Researcher: The binder, a nanobody, covers a largely hydrophobic surface of helices and an adjoining loop and strand on a bacterial putative pre-16S rRNA nuclease.

Target: MGRILGVDVGTRTLGLALSDEGGTVAMPLSVIRRSGLRRDIADLARLVREREVTEIVVGLPLGLDGAPGAMAEEARVVADRLAEATGLPVHRWDERLSTVAAERALLEADLSRRKRKRVVDKVAAALILQAFLDRRALGRAP

Starting binder: QVQLQESGGGLVQAGGSLRLSCAASGNTYSLIGMGWYRQAPGKEREFVAAIRLYGITNYADSVKGRFTISRDNAKNTVYLQMNSLKPEDTAVYYCASLFALYWGQGTQVTVSS

Predicted complex (target, then binder):
Amino acid sequence: MGRILGVDVGTRTLGLALSDEGGTVAMPLSVIRRSGLRRDIADLARLVREREVTEIVVGLPLGLDGAPGAMAEEARVVADRLAEATGLPVHRWDERLSTVAAERALLEADLSRRKRKRVVDKVAAALILQAFLDRRALGRAP
Amino acid sequence: QVQLQESGGGLVQAGGSLRLSCAASGNTYSLIGMGWYRQAPGKEREFVAAIRLYGITNYADSVKGRFTISRDNAKNTVYLQMNSLKPEDTAVYYCASLFALYWGQGTQVTVSS
Repeated sequence: MGRILGVDVGTRTLGLALSDEGGTVAMPLSVIRRSGLRRDIADLARLVREREVTEIVVGLPLGLDGAPGAMAEEARVVADRLAEATGLPVHRWDERLSTVAAERALLEADLSRRKRKRVVDKVAAALILQAFLDRRALGRAP
Repeated sequence: QVQLQESGGGLVQAGGSLRLSCAASGNTYSLIGMGWYRQAPGKEREFVAAIRLYGITNYADSVKGRFTISRDNAKNTVYLQMNSLKPEDTAVYYCASLFALYWGQGTQVTVSS
């Protein structure tokens, strides 16, 4: 099983995380400064090839009522373009289906304001990817 | 200054057991998760086990069924119960916060055959 890339789409950044080879744990990878959709997709596609990524997970920050805001629509666009550019499975992960929101809130409470900004940007993709991995593991258990 | 301190390592015969402890001080204890990693000589550090929010646990395949992670929030302490130890489990074991943002100093575990 190859590695799985997690993506957190922000207005100015893309947060990235990568799974271990066994698909058990997510680790923060990096944060990319956004430089336009076309360029962002090209950079991610190159990373996908370099890291031998076989699946991608993109978080969808939906509201509690399920209505997509601007950031959820932007994330959906990024997911669609990644699927086209890489030919890989791209999973659109509804962040409400897991503990991601609660984990973000506790992470923010645990950290100083300055460290919180840098750390949350790096870790957000890992939270999303970890939620996906956890759900997949439960599907394998039954 | 934030610190994670491991204890409980040592020398044990194959088939034996050890319990590792990780005490957190300062703001290194994370309510969302803590975990264990290990590094054998000449190898990269690898994930072992984590305990997360709501008691969700994750284990590397190589330790499933043999190792158990638990936490005591009142003591800011995480434990790794290691049973049925094998020589392949020989490594320095590190305690870490969720996603390895903070690391302890490590404790040596040596399993003789």

Numbering is sequential along each chain, without antibody conventions.

Modeller: All structures and outcomes here are computed, and none is experimentally confirmed.

Researcher: In the binder, what about leucine in place of both Tyr54 and Phe99, valine in place of Ile56 and phenylalanine in place of Tyr102? Phe99 nestles among target Ala26, Pro28, Val123, Ala126, Leu127 and Gln130. Tyr54 meets target Thr99, while Ile56 and Tyr102 graze the surface.

Modeller: Predicted affinity is lower, with no reliable pose. Losing the well-surrounded Phe99 ring is a plausible cause.

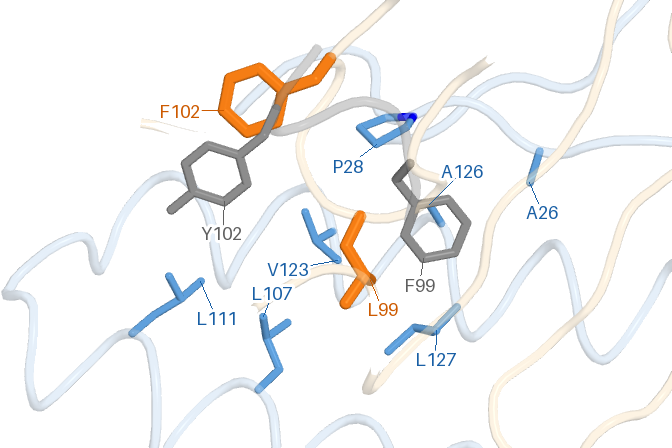
Leucine in place of Phe99 and phenylalanine in place of Tyr102 near target Pro28 and Leu111, with old side chains gray, new ones orange and target residues blue. Dashes in these pictures mark polar contacts in a single prediction; the text counts only contacts that most of the models share.

Researcher: And leucine in place of Tyr29, methionine in place of Leu98, glycine in place of Ala100 and valine in place of Leu101? Tyr29 and Leu98 brush target Asp110 and Leu127 respectively, Ala100 meets target Met27, and Leu101 covers target Val119 and Val123.

Modeller: The calculation favors this candidate, making it the current lead. Met98 reaches target Leu107, Val119 and Val123, perhaps offsetting the contacts lost at binder positions 100 and 101.

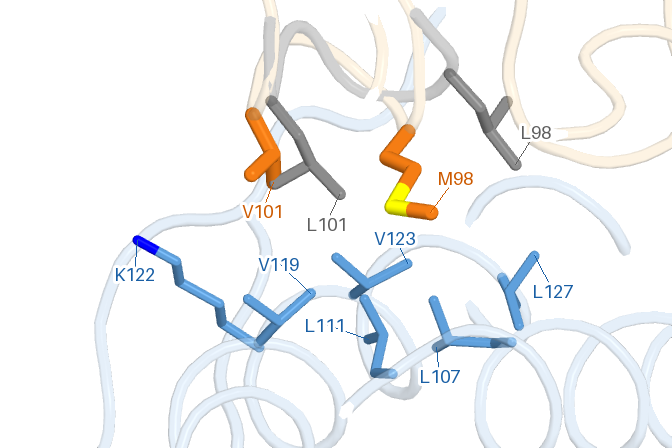
Valine in place of Leu101 and methionine in place of Leu98, near target Val119 and Val123.

Researcher: Tyrosine in place of Leu29 and phenylalanine in place of Gly33? Neither old residue touches the target consistently.

Modeller: The pair is expected to enhance affinity and is kept. Tyr29 meets target Asp110 and Phe33 covers target Val25, so either ring may add useful packing.

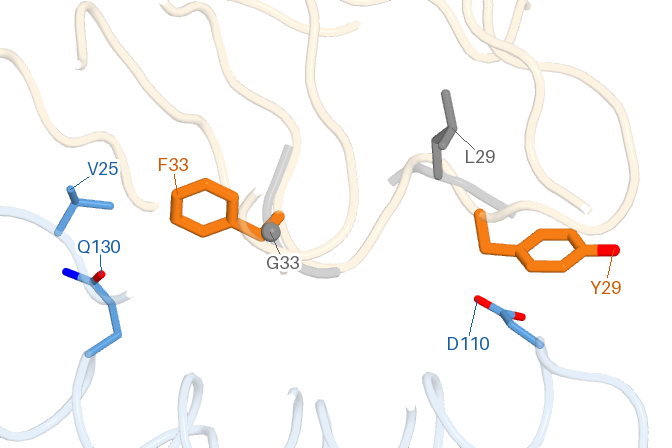
Tyrosine in place of Leu29 and phenylalanine in place of Gly33, near target Asp110 and Val25.

Researcher: Proline in place of Gly100, which has no lasting contact?

Modeller: That is predicted to be very harmful, leaving the pose uncertain. The loop may need a backbone shape that proline cannot adopt.

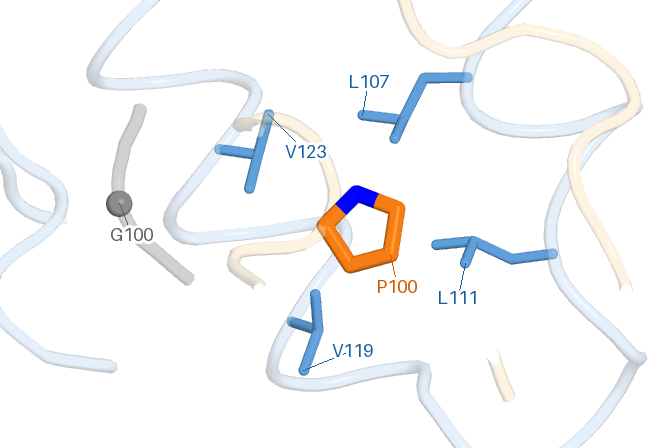
Proline in place of Gly100, overlaid on the earlier pose near target Val119 and Val123.

Researcher: Tyrosine in place of Asn27, which skims target Asp110, and valine in place of Ile32, which rests on target Leu106, Leu107 and Leu127?

Modeller: The calculation disfavors them. Val32 keeps only Leu106 of those leucines, suggesting it is too short to span the patch.

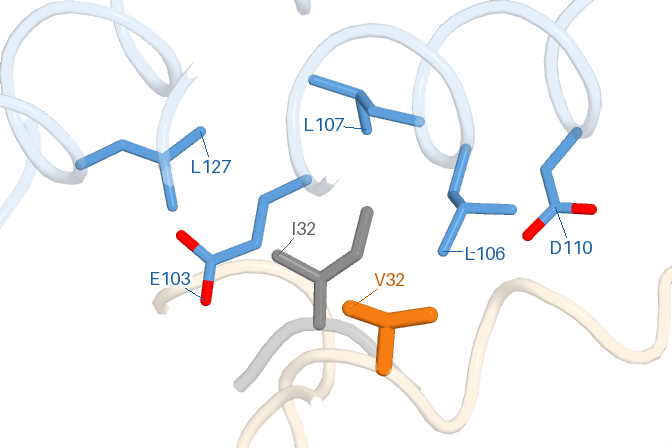
Valine in place of Ile32, near target Leu106, Leu107 and Leu127.

Researcher: Tyrosine in place of Phe99, now against target Pro28, Val123, Ala126, Leu127 and Gln130?

Modeller: Predicted affinity is higher, and this becomes the current lead. The ring keeps all those partners but Val123, the binder shifts, and its Asn27 gains a backbone hydrogen bond to target Arg114. No contact directly explains the hydroxyl's benefit.

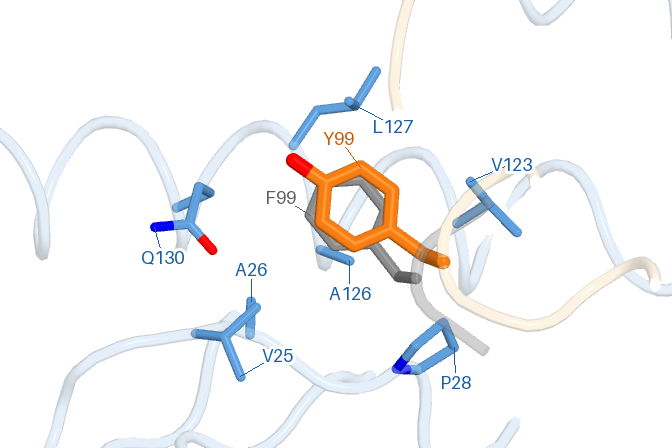
Tyrosine in place of Phe99, near target Pro28, Leu127 and Gln130.

Researcher: Threonine in place of Arg52 and leucine in place of Val101? Arg52 lies against target Gln130 and forms a salt bridge with target Asp134, while Val101 touches target Val119.

Modeller: The calculation strongly disfavors this and finds no dependable pose. Since earlier designs accommodate Leu101, the lost charge pair is the likelier cause.

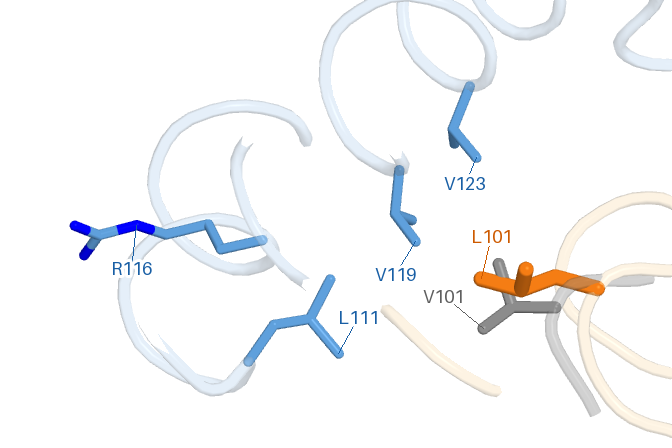
Leucine in place of Val101, near target Val119 and Val123.

Researcher: Serine in place of Thr28, alanine in place of Arg52, glutamate in place of Tyr59 and threonine in place of Tyr99? Arg52 and Tyr99 flank target Gln130; Thr28 and Tyr59 only graze target Arg114 and Thr24 respectively.

Modeller: Predicted affinity is far lower, and the placement is unclear. Removing both salt bridge and ring probably costs most.

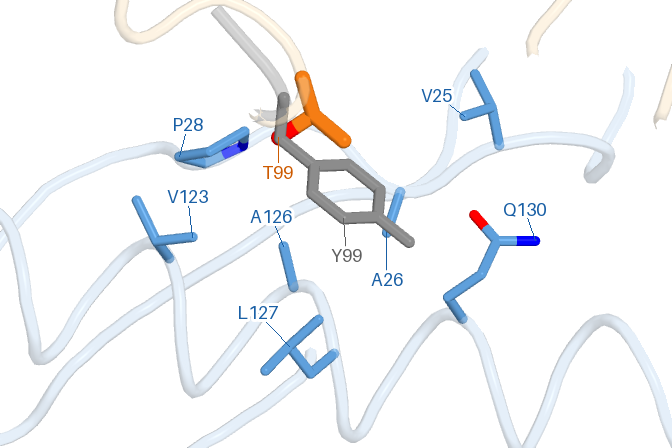
Threonine in place of Tyr99, overlaid on the earlier pose near target Pro28 and Leu127.

Researcher: Alanine in place of Gly26, which brushes target Arg114, and glycine in place of Val101, which sits on target Val119?

Modeller: They are expected to reduce affinity sharply. Neither new residue holds a contact, the binder moves, and its Ile32 leaves target Leu106 and Leu107. Val101 may be a small hydrophobic anchor, though its effect is not isolated.

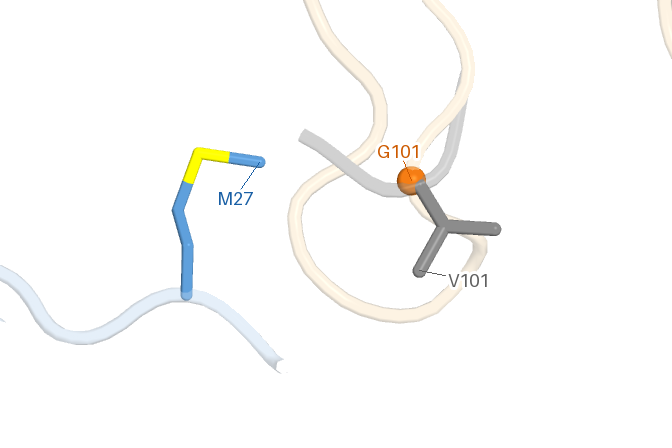
Glycine in place of Val101, with the old binder overlaid on the new pose near target Met27.

Researcher: Aspartate in place of Met98, which now leans on target Asp110?

Modeller: The mutation is predicted to be harmful. Asp98 touches target Leu107 but brings negative charge close to Asp110, probably causing repulsion.

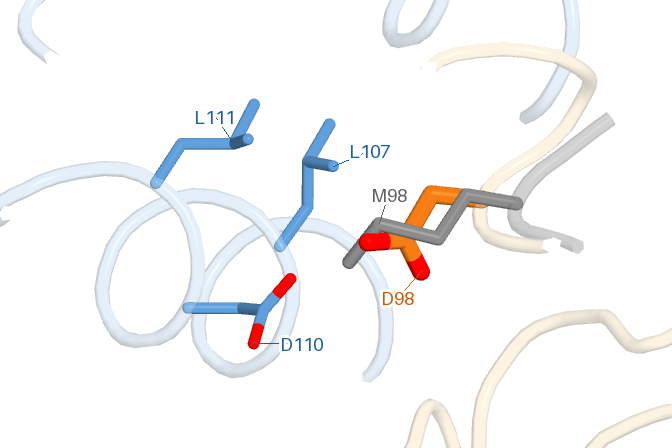
Aspartate in place of Met98, near target Leu107 and Asp110.

Researcher: Arginine in place of both Asn27 and Tyr54, tryptophan in place of Ile32 and glutamine in place of Asn58? Ile32 covers target Glu103, Leu106 and Leu107, Asn27 bonds to target Arg114, Tyr54 meets target Thr99, and Asn58 skims target Asp134.

Modeller: This candidate is heavily disfavored by the calculation, without a trustworthy pose. Tryptophan may crowd the helix, but the other mutations could contribute.

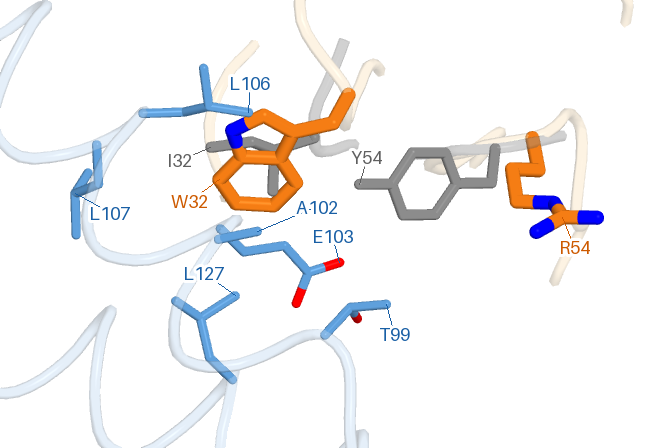
Tryptophan in place of Ile32 and arginine in place of Tyr54, near target Leu106 and Thr99.

Researcher: Valine in place of Thr28, just reaching target Arg114, and asparagine in place of Tyr99, lodged by target Pro28 and Leu127?

Modeller: Predicted affinity is much lower, and no clear pose emerges. A small polar amide probably cannot replace the ring's broad packing.

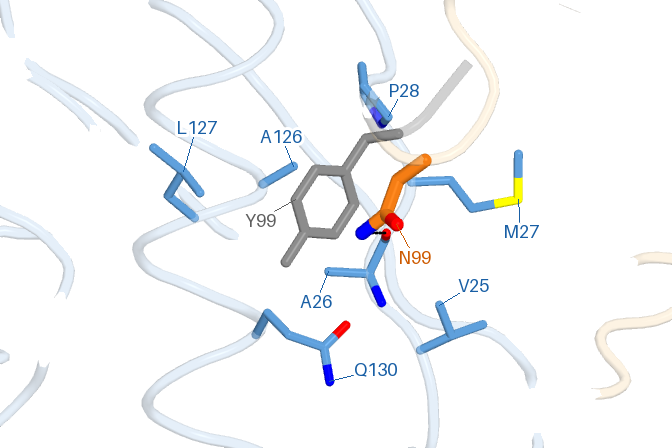
Asparagine in place of Tyr99, near target Pro28 and Leu127.

Researcher: Isoleucine in place of Tyr99 at that same site, with glutamate in place of Ile32, which contacts target Glu103, Leu106 and Leu107?

Modeller: Together they are predicted to be very harmful, with the pose unresolved. Besides the missing ring, an acid may fit badly beside leucines and another acid.

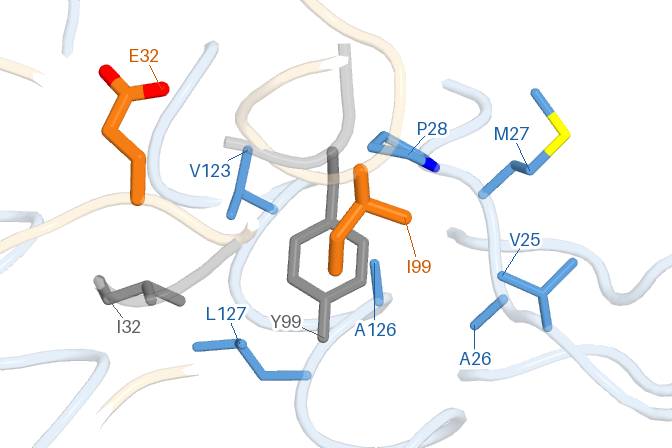
Isoleucine in place of Tyr99 and glutamate in place of Ile32, with target Pro28 and Leu127.

Researcher: Tryptophan in place of Ile32, alanine in place of Leu53, and tyrosine in place of both Asn58 and Met98? Ile32 and Leu53 share target Glu103 and Leu106, Asn58 grazes target Asp134, and Met98 meets target Asp110.

Modeller: These are expected to reduce affinity greatly. In a shifted pose, Tyr58 hydrogen-bonds to target Asp134 and Tyr98 touches target Leu107, but Trp32 and Ala53 disengage. The gains apparently cannot repay that lost packing.

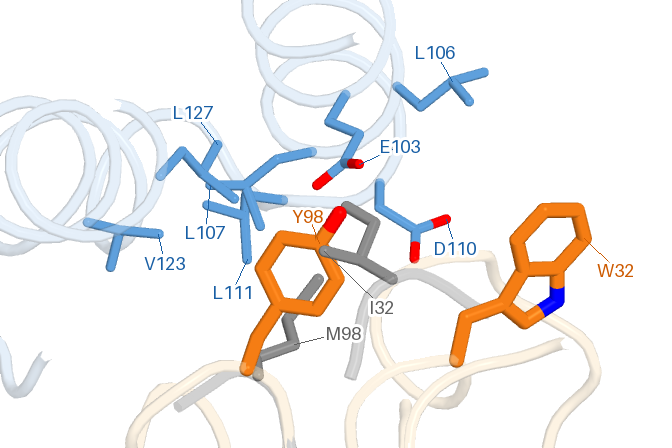
Tyrosine in place of Met98 and tryptophan in place of Ile32, near target Leu106 and Leu107.

Researcher: Isoleucine in place of Phe33, which covers target Val25?

Modeller: The calculation strongly disfavors it and cannot place the binder reliably. A branched side chain may fit poorly where a flat ring lies.

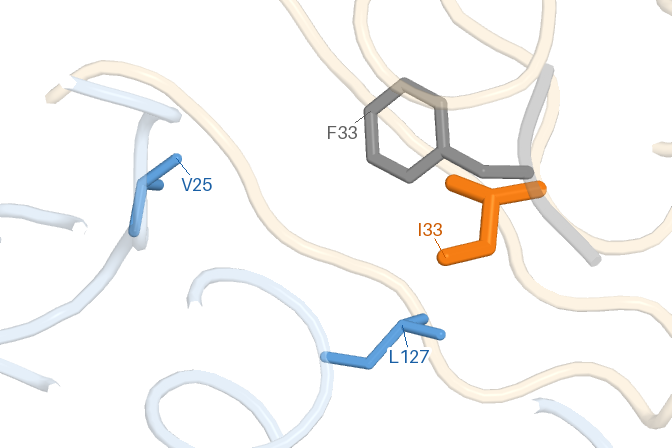
Isoleucine in place of Phe33, near target Val25 and Leu127.

Researcher: Valine in place of Tyr99, whose ring contacts target Pro28, Ala126, Leu127 and Gln130?

Modeller: Predicted affinity is far lower, with no convincing pose. This lone mutation suggests that hydrophobicity is insufficient here without the ring's size and shape.

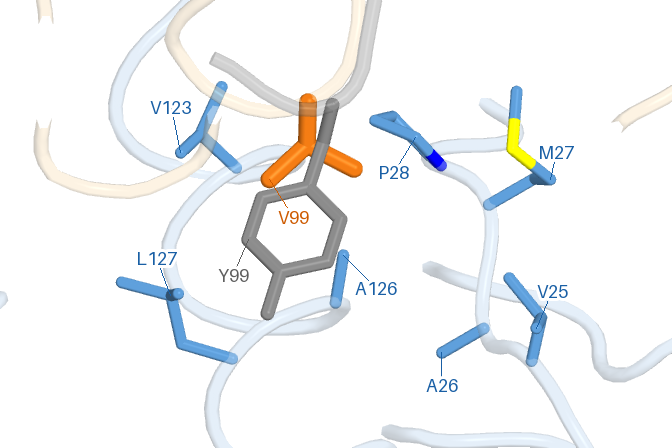
Valine in place of Tyr99, near target Pro28, Ala126 and Leu127.

Researcher: Leucine in place of Met98, beside target Asp110, and tryptophan in place of Tyr102, which hydrogen-bonds to target Arg114?

Modeller: The pair is predicted to be helpful and is kept. Leu98 meets target Leu107 and Val123, binder Thr28 gains a hydrogen bond to target Asp110, and Trp102 has no stable partner. Hydrophobic packing may outweigh the lost Arg114 bonds, though context matters, as Leu98 makes little contact in the starting binder.

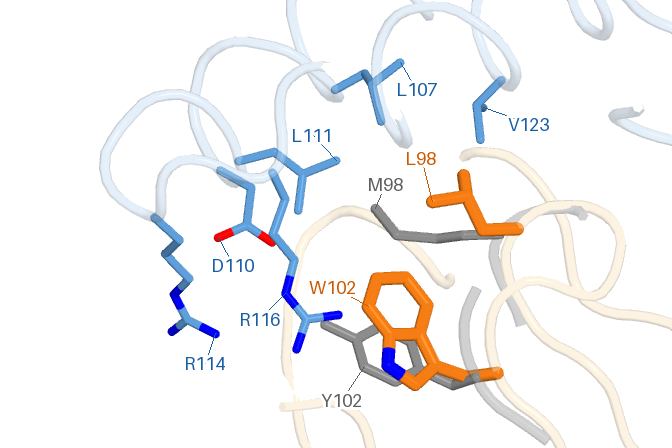
Leucine in place of Met98 and tryptophan in place of Tyr102, near target Leu107, Arg114 and Val123.

Researcher: Lysine in place of Tyr29, histidine in place of Arg52, asparagine in place of Tyr59 and threonine in place of Trp102? Tyr29 covers target Leu107, Asp110 and Leu111, Arg52 pairs with target Asp134, and the others make little or no contact.

Modeller: That is predicted to be highly harmful, leaving the placement doubtful. Histidine, shorter and mostly neutral, probably loses the salt bridge, and removing Tyr29 may compound this.

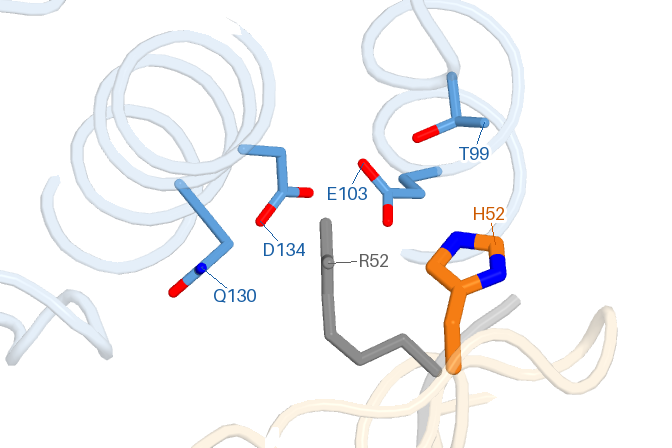
Histidine in place of Arg52, overlaid on the earlier pose near target Gln130 and Asp134.

Researcher: Which design comes out best?

Modeller: The one that adds Phe33, Tyr99, Gly100, Val101 and Trp102 to the starting binder, giving far higher predicted affinity: QVQLQESGGGLVQAGGSLRLSCAASGNTYSLIFMGWYRQAPGKEREFVAAIRLYGITNYADSVKGRFTISRDNAKNTVYLQMNSLKPEDTAVYYCASLYGVWWGQGTQVTVSS

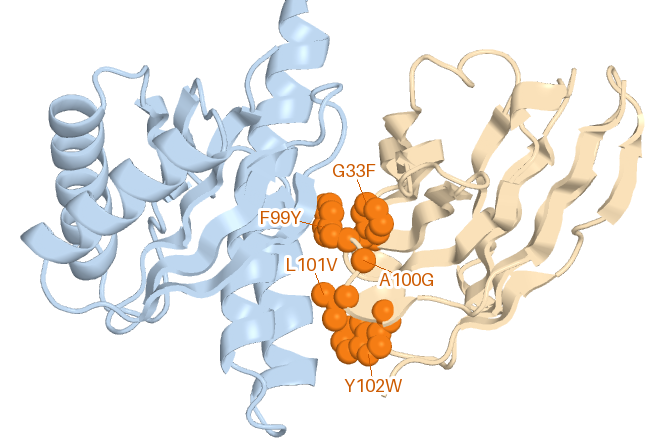
The whole final complex, target pale blue and binder pale orange, with side chains that differ from the start as orange spheres.

Researcher: What does this target want from a binder?

Modeller: The predictions favor aromatic rings at binder positions 99 and 33: tyrosine between target Pro28 and Leu127, and phenylalanine over target Val25. They favor moderately sized hydrophobic side chains, binder Ile32, Leu53, Leu98 and Val101, along the helices bearing target Leu106, Leu107, Val119 and Val123, with binder Tyr29 alongside and binder Arg52 pairing with target Asp134. Those latter preferences rest mostly on combined mutations.

They disfavor non-aromatic replacements for either ring, proline at binder position 100, negative charge beside target Asp110, and combinations that remove the binder's Arg52 or replace its Ile32.